# Fitting a nanobody to an antibiotic biosynthesis monooxygenase

A loop glutamate stands out on the antibiotic biosynthesis monooxygenase from Sphingomonadales, the target here. The starting nanobody hydrogen-bonds to it from its framework and from its binding loops CDR2 and CDR3. Every structure and outcome below is computed, and none has been confirmed by experiment.

Target sequence: MLIIEGWLKLATGEFDKVVDAARTMVAETVKEEGCLTYAFSRDINDPDLIRIAERWETAEALAAHGQSAHMAAFNKAMGGVKREGAELWLYSGEAVRRIM

Starting nanobody: EVQVVESGGGLVQPGGSLRLSCAASGFSESFSKYSVGWYRQAPGNQHERVAIIYASGSTVYPDSVKGRFTISRDNAKNTGYLQMNSLKSEDTAVYYCATRSKGSKDPGDYYWGQGTQVTVSS

The predicted pose of the binder on its target:
């Protein structure tokens, strides 16, 4: 399983410009073959920080996601948004056990 | 609720072949909307994905079985298949079928069978 986690920091006031595009990105991505988890979450302590969590069944599924039309559309929408930073990490691993 | 039942396991000599079946039922959508995966677990090991076929017909195999195993599906019969050729002693395991809806929002929503034993021995 492949796991992506990280964050995207927007400039103050920019979130409203992209929230609809972000919702569409999530809605289309969760339909993709091999998508196990896909979430954008607004940080409870920083309204301009978006936390990102993804799980992909296979490397092929993640590669196909990178070539998707909704990825291209989201990247275009983000082009009009002032960003202050981003960090994403890719991990490989498996769940040990469910604790809740 | 979705249910899956594996069959076709058994004892086979090295170099032999087996065909596993995964009969599925209880879908809220057409079976054609679900992925079918085969997993195996040998004693003392973690389970390993050995094949998956997506709703699109796309297939994925790890290097350990690529070229020897072939996954297929018959959507009219609600059945997935795993053709295992050129079997080796290291292929000895319990084989599990799993299925998942393409549109599922819960990442833990695999529907698992009870497993079928495959033993490769002289």
């Amino acid at each position: 399983m492949l796991i992506i986690e990280g964050w995207l920091k927007l400039a103050t006031g920019e979130f409203d410009k992209v929230v609809d595009a972000a919702r569409t990105m999530v809605a289309e991505t969760v339909k993709e073959e091999g998508c196990l988890t896909y979430a954008f979450s607004r940080d409870i302590n920083d309204p301009d920080l978006i936390r990102i969590a993804e799980r992909w069944e296979t490397a092929e599924a993640l590669a196909a996601h990178g070539q998707s039309a909704h990825m291209a559309a989201f990247n275009k929408a983000m082009g009009g948004v002032k960003r202050e930073g981003a960090e994403l990490w890719l991990y490989s691993g498996e769940a040990v056990r469910r604790i809740m | 609720e979705v249910q899956v039942v594996e069959s076709g396991g058994g004892l086979v000599q090295p170099g032999g072949s087996l065909r596993l079946s995964c009969a599925a039922s209880g879908f809220s959508e057409s079976f054609s909307k679900y992925s079918v995966g085969w997993y195996r677990q040998a004693p003392g090991n973690q389970h390993e994905r050995v094949a998956i076929i997506y709703a699109s017909g796309s297939t994925v195999y790890p290097d350990s079985v690529k070229g020897r195993f072939t996954i297929s599906r018959d959507n009219a019969k609600n059945t997935g298949y795993l053709q295992m050729n050129s079997l080796k002693s290291e292929d000895t395991a319990v084989y599990y079928c799993a299925t998942r809806s393409k549109g599922s929002k819960d990442p833990g929503d695999y529907y698992w069978g009870q497993g079928t034993q495959v033993t490769v021995s002289s």

Numbering runs sequentially along each chain, without an antibody numbering scheme. The glutamate is target E57, which bonds to binder Y54 and Y110 and, through its backbone, to framework R49. The target also offers the acidic E33 and E60 and the hydrophobic L36. Each step edits the running best, initially the starting nanobody, and is compared with it.

## Step 1

Problem: Binder Y110, in CDR3, rests against target L36 and hydrogen-bonds to E57. What follows from Y to R at position 110?

Solution: Predicted binding is weaker, and the edit is dropped. The nanobody can no longer be placed reliably. Arginine could complement a glutamate, but charge apparently does not replace what tyrosine supplies.

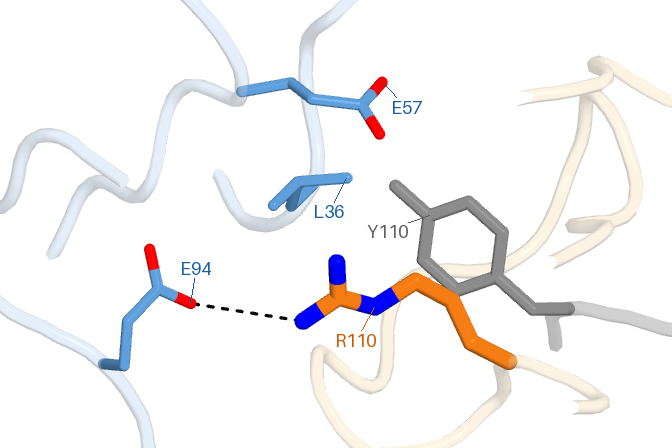
Y to R at position 110, with the old side chain gray, the new one orange, and target L36, E57 and E94 blue. The close-ups each come from a single predicted structure, whose polar contacts are dashed; the text follows the consensus of the predictions, so the two can differ.

## Step 2

Problem: Y to F at position 110 keeps the ring beside target L36 and removes the hydroxyl available to E57. How does the binder fare?

Solution: The calculation disfavors the edit and leaves the pose uncertain, so tyrosine stays. Since only the hydroxyl differs, its hydrogen bond probably matters.

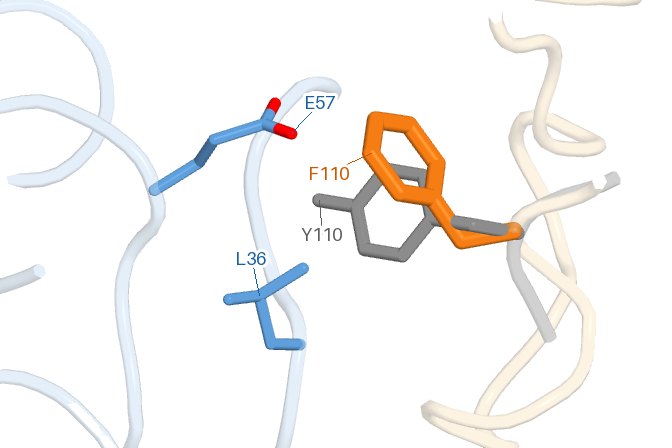
Y to F at position 110, laid onto the earlier pose beside target L36 and E57.

## Step 3

Problem: Y to N at position 110 puts a small amide where the binder's ring meets target L36 and E57. What is the effect?

Solution: This is expected to hurt and is set aside. No dependable pose emerges. Asparagine can form hydrogen bonds, but the position seems to need tyrosine's combination of reach, ring and polar tip.

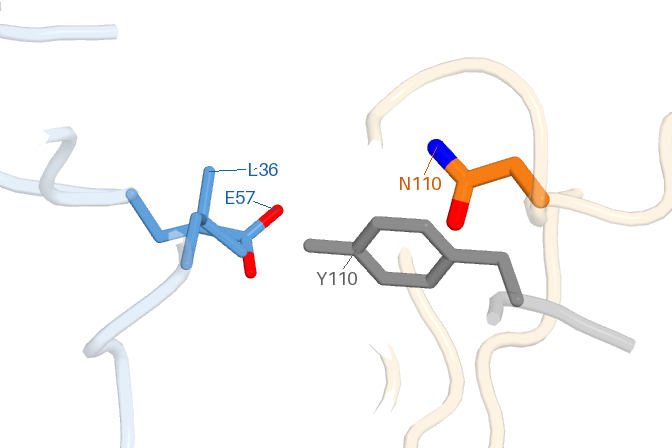
Y to N at position 110, near target L36 and E57.

## Step 4

Problem: Binder I52 grazes target E57, V60 lies against T58 and E60, and K102 leans on E33. What comes of I to K at position 52, V to A at position 60 and K to E at position 102?

Solution: Together they are predicted to diminish binding, and none is kept. The arrangement becomes uncertain. Alanine offers less packing surface and glutamate may repel target E33, but no edit can be blamed individually.

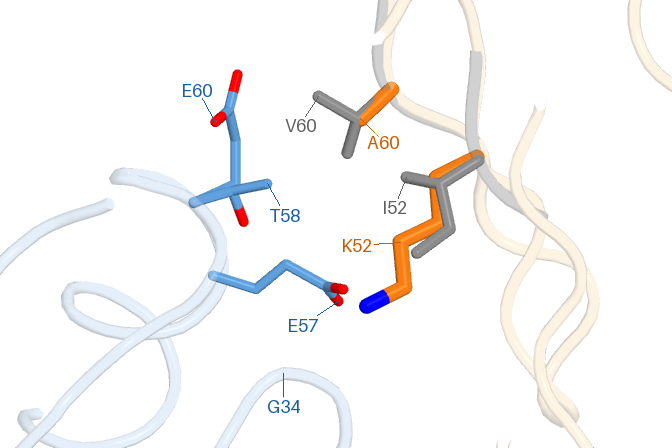
V to A at position 60 and I to K at position 52, laid onto the earlier pose by target G34, E57, T58 and E60.

## Step 5

Problem: Binder R100 bonds to the backbone of target C35 and touches L36, while I52 skims E57 and Y110 meets both L36 and E57. How about I to R at position 52, R to Y at position 100 and Y to G at position 110?

Solution: The set is predicted to be harmful and is discarded. Its contacts cannot be read reliably. Losing the side chain of Y110 is a plausible cause, though the other edits may contribute.

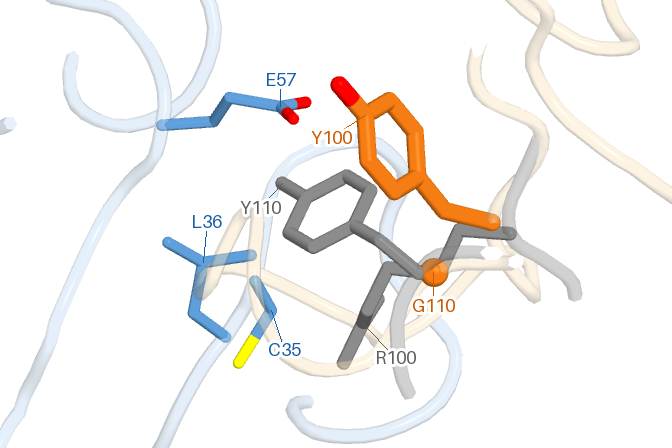
R to Y at position 100 and Y to G at position 110, laid onto the earlier pose by target C35, L36 and E57.

## Step 6

Problem: Binder P107, in CDR3, nestles against target L36 and R55. What does P to W at position 107 do?

Solution: Modelled binding weakens, so proline remains. The pose is unsettled. Proline is compact and restricts the backbone, and a bulky replacement may disturb the loop's shape.

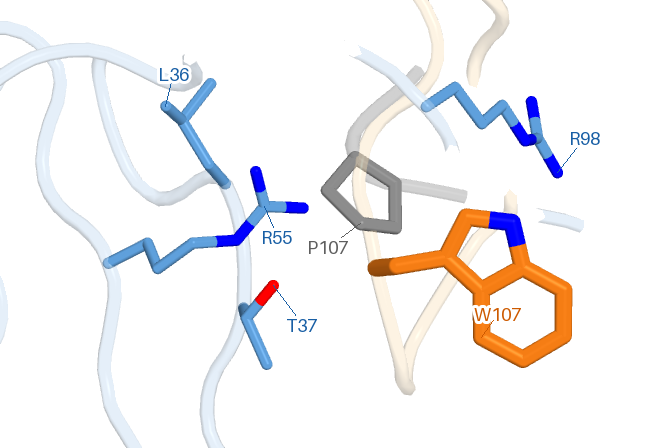
P to W at position 107, with target L36, T37, R55 and R98.

## Step 7

Problem: The backbone of binder A55 bonds to target E33, which S58 only brushes, and Y110 contacts L36 and E57. What results from A to N at position 55, S to H at position 58 and Y to H at position 110?

Solution: The combination is disfavored by the calculation and goes no further. It yields no trustworthy pose. Replacing Y110 is again a suspect, but its effect is not isolated.

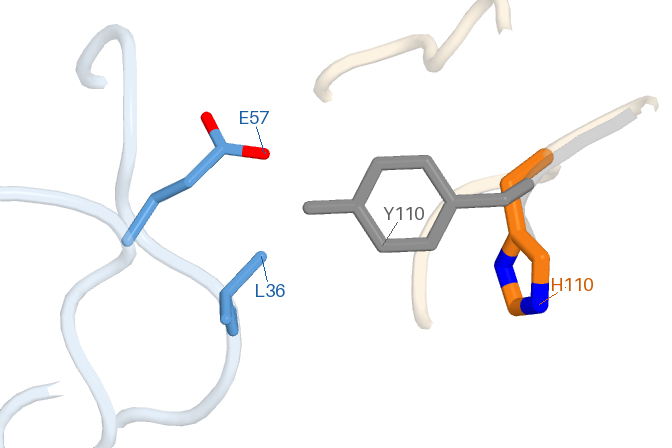
Y to H at position 110, laid onto the earlier pose near target L36 and E57.

## Step 8

Problem: Binder S58, in CDR2, makes only glancing contact with target E33. What does S to H at position 58 do alone?

Solution: It is expected to hurt, and serine stays. The binder's placement is doubtful, and serine's marginal contact does not explain the loss.

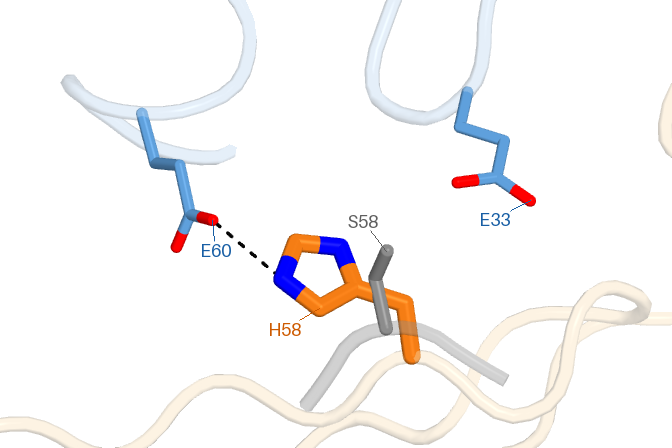
S to H at position 58, with target E33 and E60.

## Step 9

Problem: Binder V60 sits on target T58 and E60, G103 just reaches V30, and Y110 meets L36 and E57. What happens with V to I at position 60, G to A at position 103 and Y to R at position 110?

Solution: Predicted binding is weaker, leaving the running best unchanged. No clear pose forms. The arginine edit is disfavored alone in step 1 and may be enough to account for this.

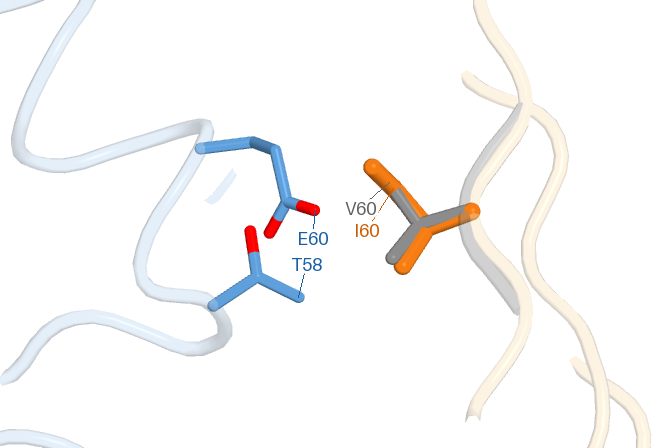
V to I at position 60, laid onto the earlier pose beside target T58 and E60.

## Step 10

Problem: Binder Y54, in CDR2, covers target E33 and G34 and hydrogen-bonds to E57. How does Y to D at position 54 fare?

Solution: The edit is predicted to be harmful and is dropped. The complex is poorly defined. Aspartate gives up the ring and brings negative charge toward the target's glutamates, which probably repel it.

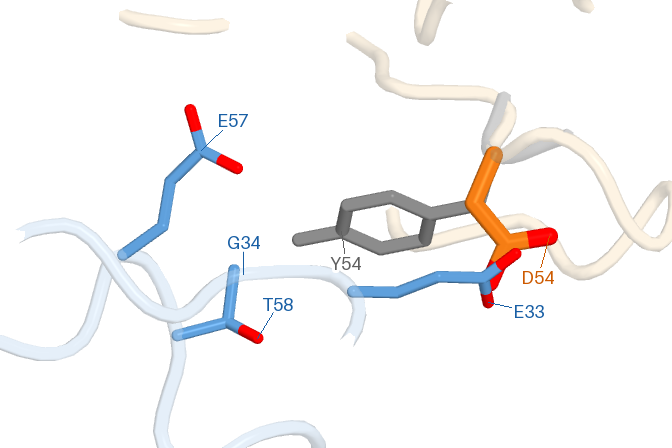
Y to D at position 54, laid onto the earlier pose by target E33, G34, E57 and T58.

## Step 11

Problem: Binder S56, in CDR2, hydrogen-bonds to target E33 through both backbone and side chain. What follows from S to R at position 56?

Solution: Predicted binding is stronger, and this becomes the running best. R56 keeps the backbone bond, lies along target E33, bonds to its backbone, and forms salt bridges with E33 and E60. A long, positive side chain likely suits this acidic patch. Elsewhere, binder S58 gains a hydrogen bond to target E60 and binder D106 pairs with target R98, while binder R100 loses its bond to C35 and its packing against L36.

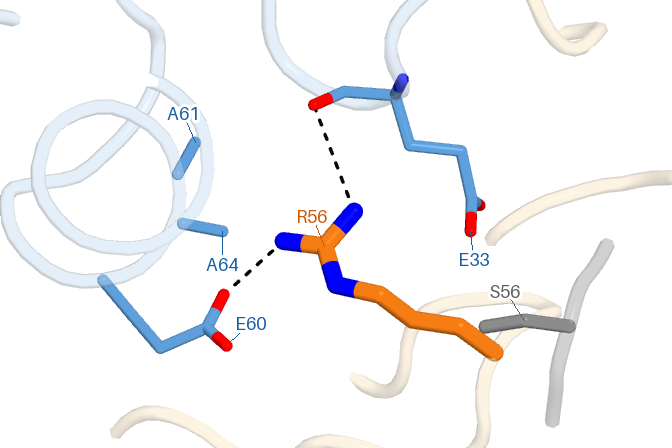
S to R at position 56, with target E33, E60, A61 and A64.

## Step 12

Problem: Binder Y54 now covers target E33 and G34 and bonds to E57 and T58. Binder D106 pairs with target R98, and P107 touches target R55. What comes of Y to H at position 54, D to Y at position 106 and P to Q at position 107?

Solution: Computed binding is far weaker, and the set is discarded. No reliable pose remains. Tyrosine's reach, a salt bridge and proline's rigidity disappear together, and any of these losses could contribute.

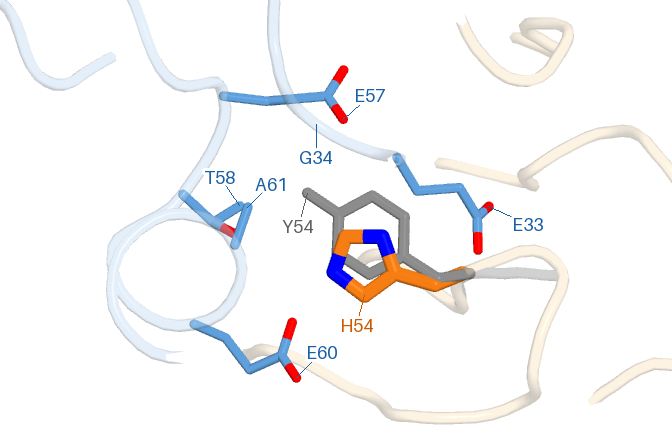
Y to H at position 54, laid onto the earlier pose near target E33, G34, E57 and T58.

## Step 13

Problem: Binder G108, in CDR3, has no lasting contact with the target. What does G to L at position 108 do?

Solution: It is predicted to boost binding greatly and joins the running best. Leucine settles against target A95. Binder K105 now bonds to the backbones of target V30 and C35 and lies on L36, while binder D106 loses its salt bridge and V60 its packing against target T58. The added hydrophobic contact may seat CDR3 so that the lysine can reach backbone carbonyls.

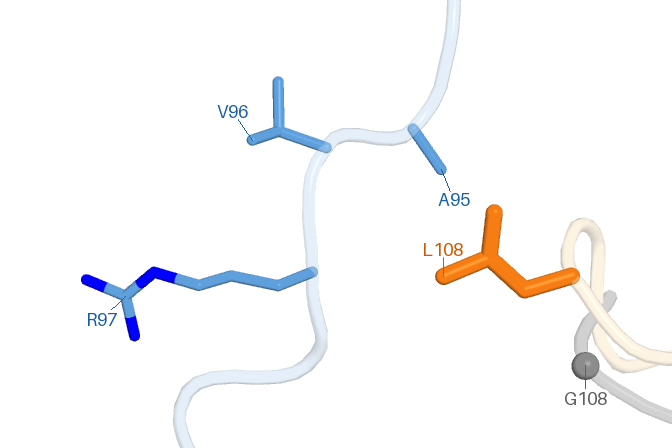
G to L at position 108, with target A95, V96 and R97.

## Step 14

Problem: Binder A55 bonds through its backbone to target E33, S58 bonds to target E60, and S101 has no consistent partner. What results from A to T at position 55, S to M at position 58 and S to H at position 101?

Solution: The calculation favors the set, and all three edits carry forward. T55 keeps the backbone bond and adds a side-chain bond and packing with target E33. M58 rests on target E60, while H101 finds no steady contact. Binder V60 regains target T58, but R56 loses its hydrogen bonds and salt bridge to E33. A closer CDR2 fit may explain the gain, though no single edit can be credited.

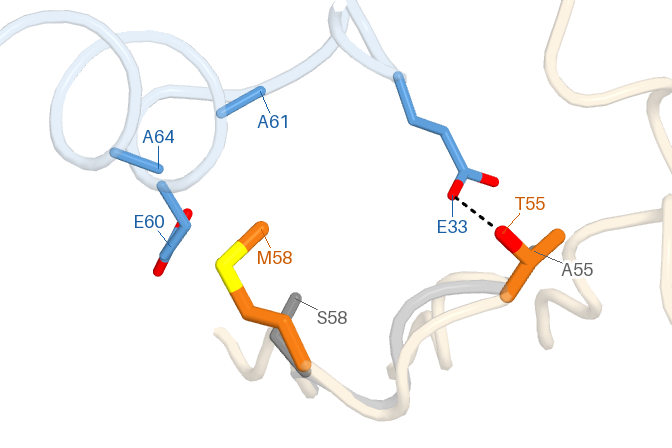
A to T at position 55 and S to M at position 58, with target E33, E60, A61 and A64.

## Step 15

Problem: Binder P107 now lies against target A95. How does P to W at position 107 fare in this setting?

Solution: It is expected to hurt badly, so proline stays. Tryptophan spreads over target M1, L36, R55 and A95, and binder I52, Y54 and R100 gain packing. However, binder K105 loses its bonds to target V30 and C35 and its contact with L36. The extra packing apparently cannot repay that loss.

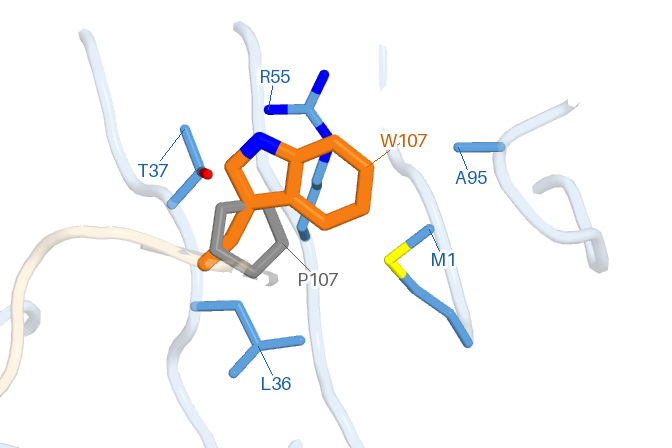
P to W at position 107, with the old binder laid onto the new pose by target M1, L36, T37, R55 and A95.

## Step 16

Problem: Binder R100, in CDR3, now only skirts target L36 and E57. What is the effect of R to H at position 100?

Solution: Predicted binding is much weaker, and arginine is retained. Histidine brushes the same residues, while binder P107 and L108 gain packing against target R55 and R97, respectively. These contacts do not explain the drop.

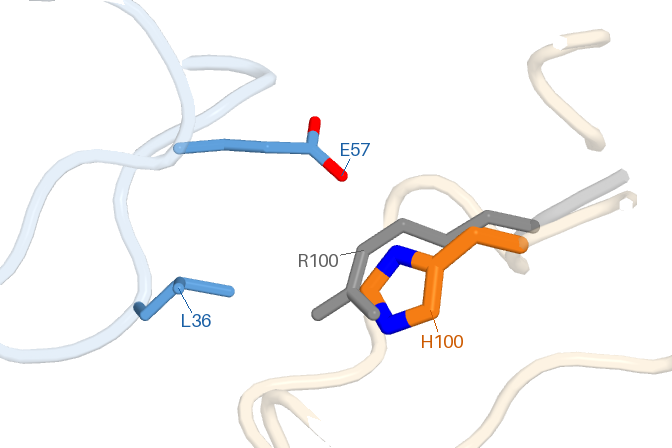
R to H at position 100, with target L36 and E57.

## Step 17

Problem: Binder V60, in CDR2, presses against target T58 and E60. What happens with V to H at position 60?

Solution: The edit is predicted to diminish binding and is not kept. Histidine preserves both contacts and adds a hydrogen bond to target E60, while binder Y54 and M58 gain packing. The contacts leave the result unexplained, although taking a polar ring out of water may carry a cost.

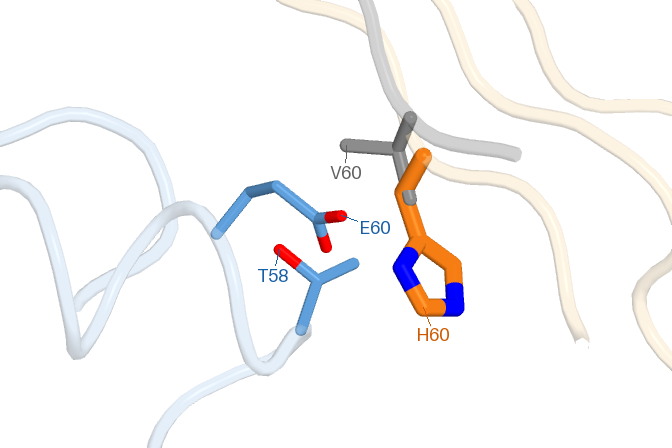
V to H at position 60, with target T58 and E60.

## Step 18

Problem: Binder P107 sits beside L108 on target A95. What follows from P to K at position 107?

Solution: The calculation strongly disfavors it, and proline remains. The new lysine touches target L36 but approaches the positively charged target R55. Binder K105 loses its bonds to the target backbone and its L36 contact, resting on V30 instead. Repulsion may contribute, but tryptophan also unseats K105, suggesting that proline maintains the loop's shape.

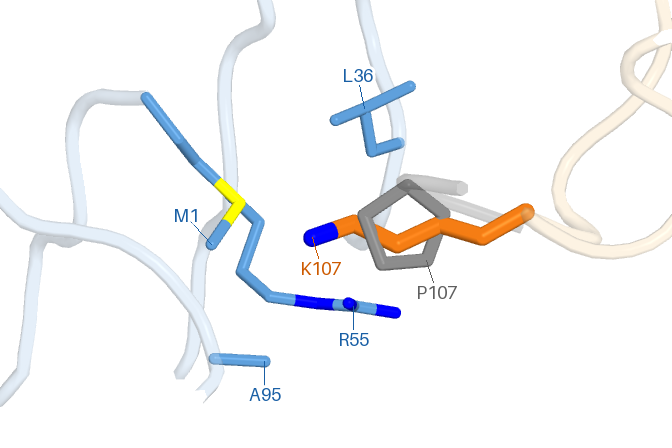
P to K at position 107, with target M1, L36, R55 and A95.

## The resulting design

The overall best comes from step 14 and differs from the start by T55, R56, M58, H101 and L108. Its predicted binding is far stronger, and its interface is modelled with confidence.

Final nanobody: EVQVVESGGGLVQPGGSLRLSCAASGFSESFSKYSVGWYRQAPGNQHERVAIIYTRGMTVYPDSVKGRFTISRDNAKNTGYLQMNSLKSEDTAVYYCATRHKGSKDPLDYYWGQGTQVTVSS

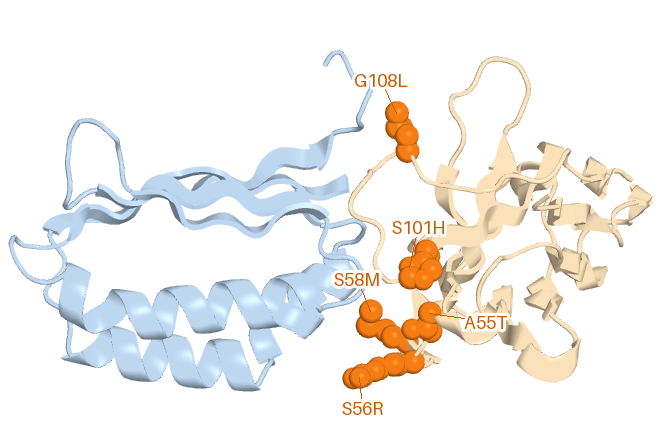
The whole final complex, with the target pale blue, the binder pale orange, and side chains that differ from the start as orange spheres.

## What this target wants

Around target E57, the predictions favor tyrosines at binder positions 54 and 110, each holding a hydroxyl on a long, rigid side chain. Binder R49 bonds to the backbone there but is never varied.

Across target E33, T58 and E60, they favor a CDR2 that combines hydrogen bonding with nonpolar packing: threonine at 55 and methionine at 58, supported only as part of a set, and compact valine at 60. Binder K102 also leans on E33. Arginine at 56 is predicted to help when introduced, although its bonds to E33 do not persist.

In CDR3, they favor hydrophobic leucine at 108 and proline at 107 against target A95, with lysine at 105 reaching the backbones of target V30 and C35. Arginine is preferred to histidine at 100 despite its scant contact.

The predictions argue against replacing either tyrosine, placing negative charge at 54, or putting a bulky or positive side chain at 107. They also show that added contacts can accompany weaker predicted binding, as when binder K105 loses its hold on the target backbone.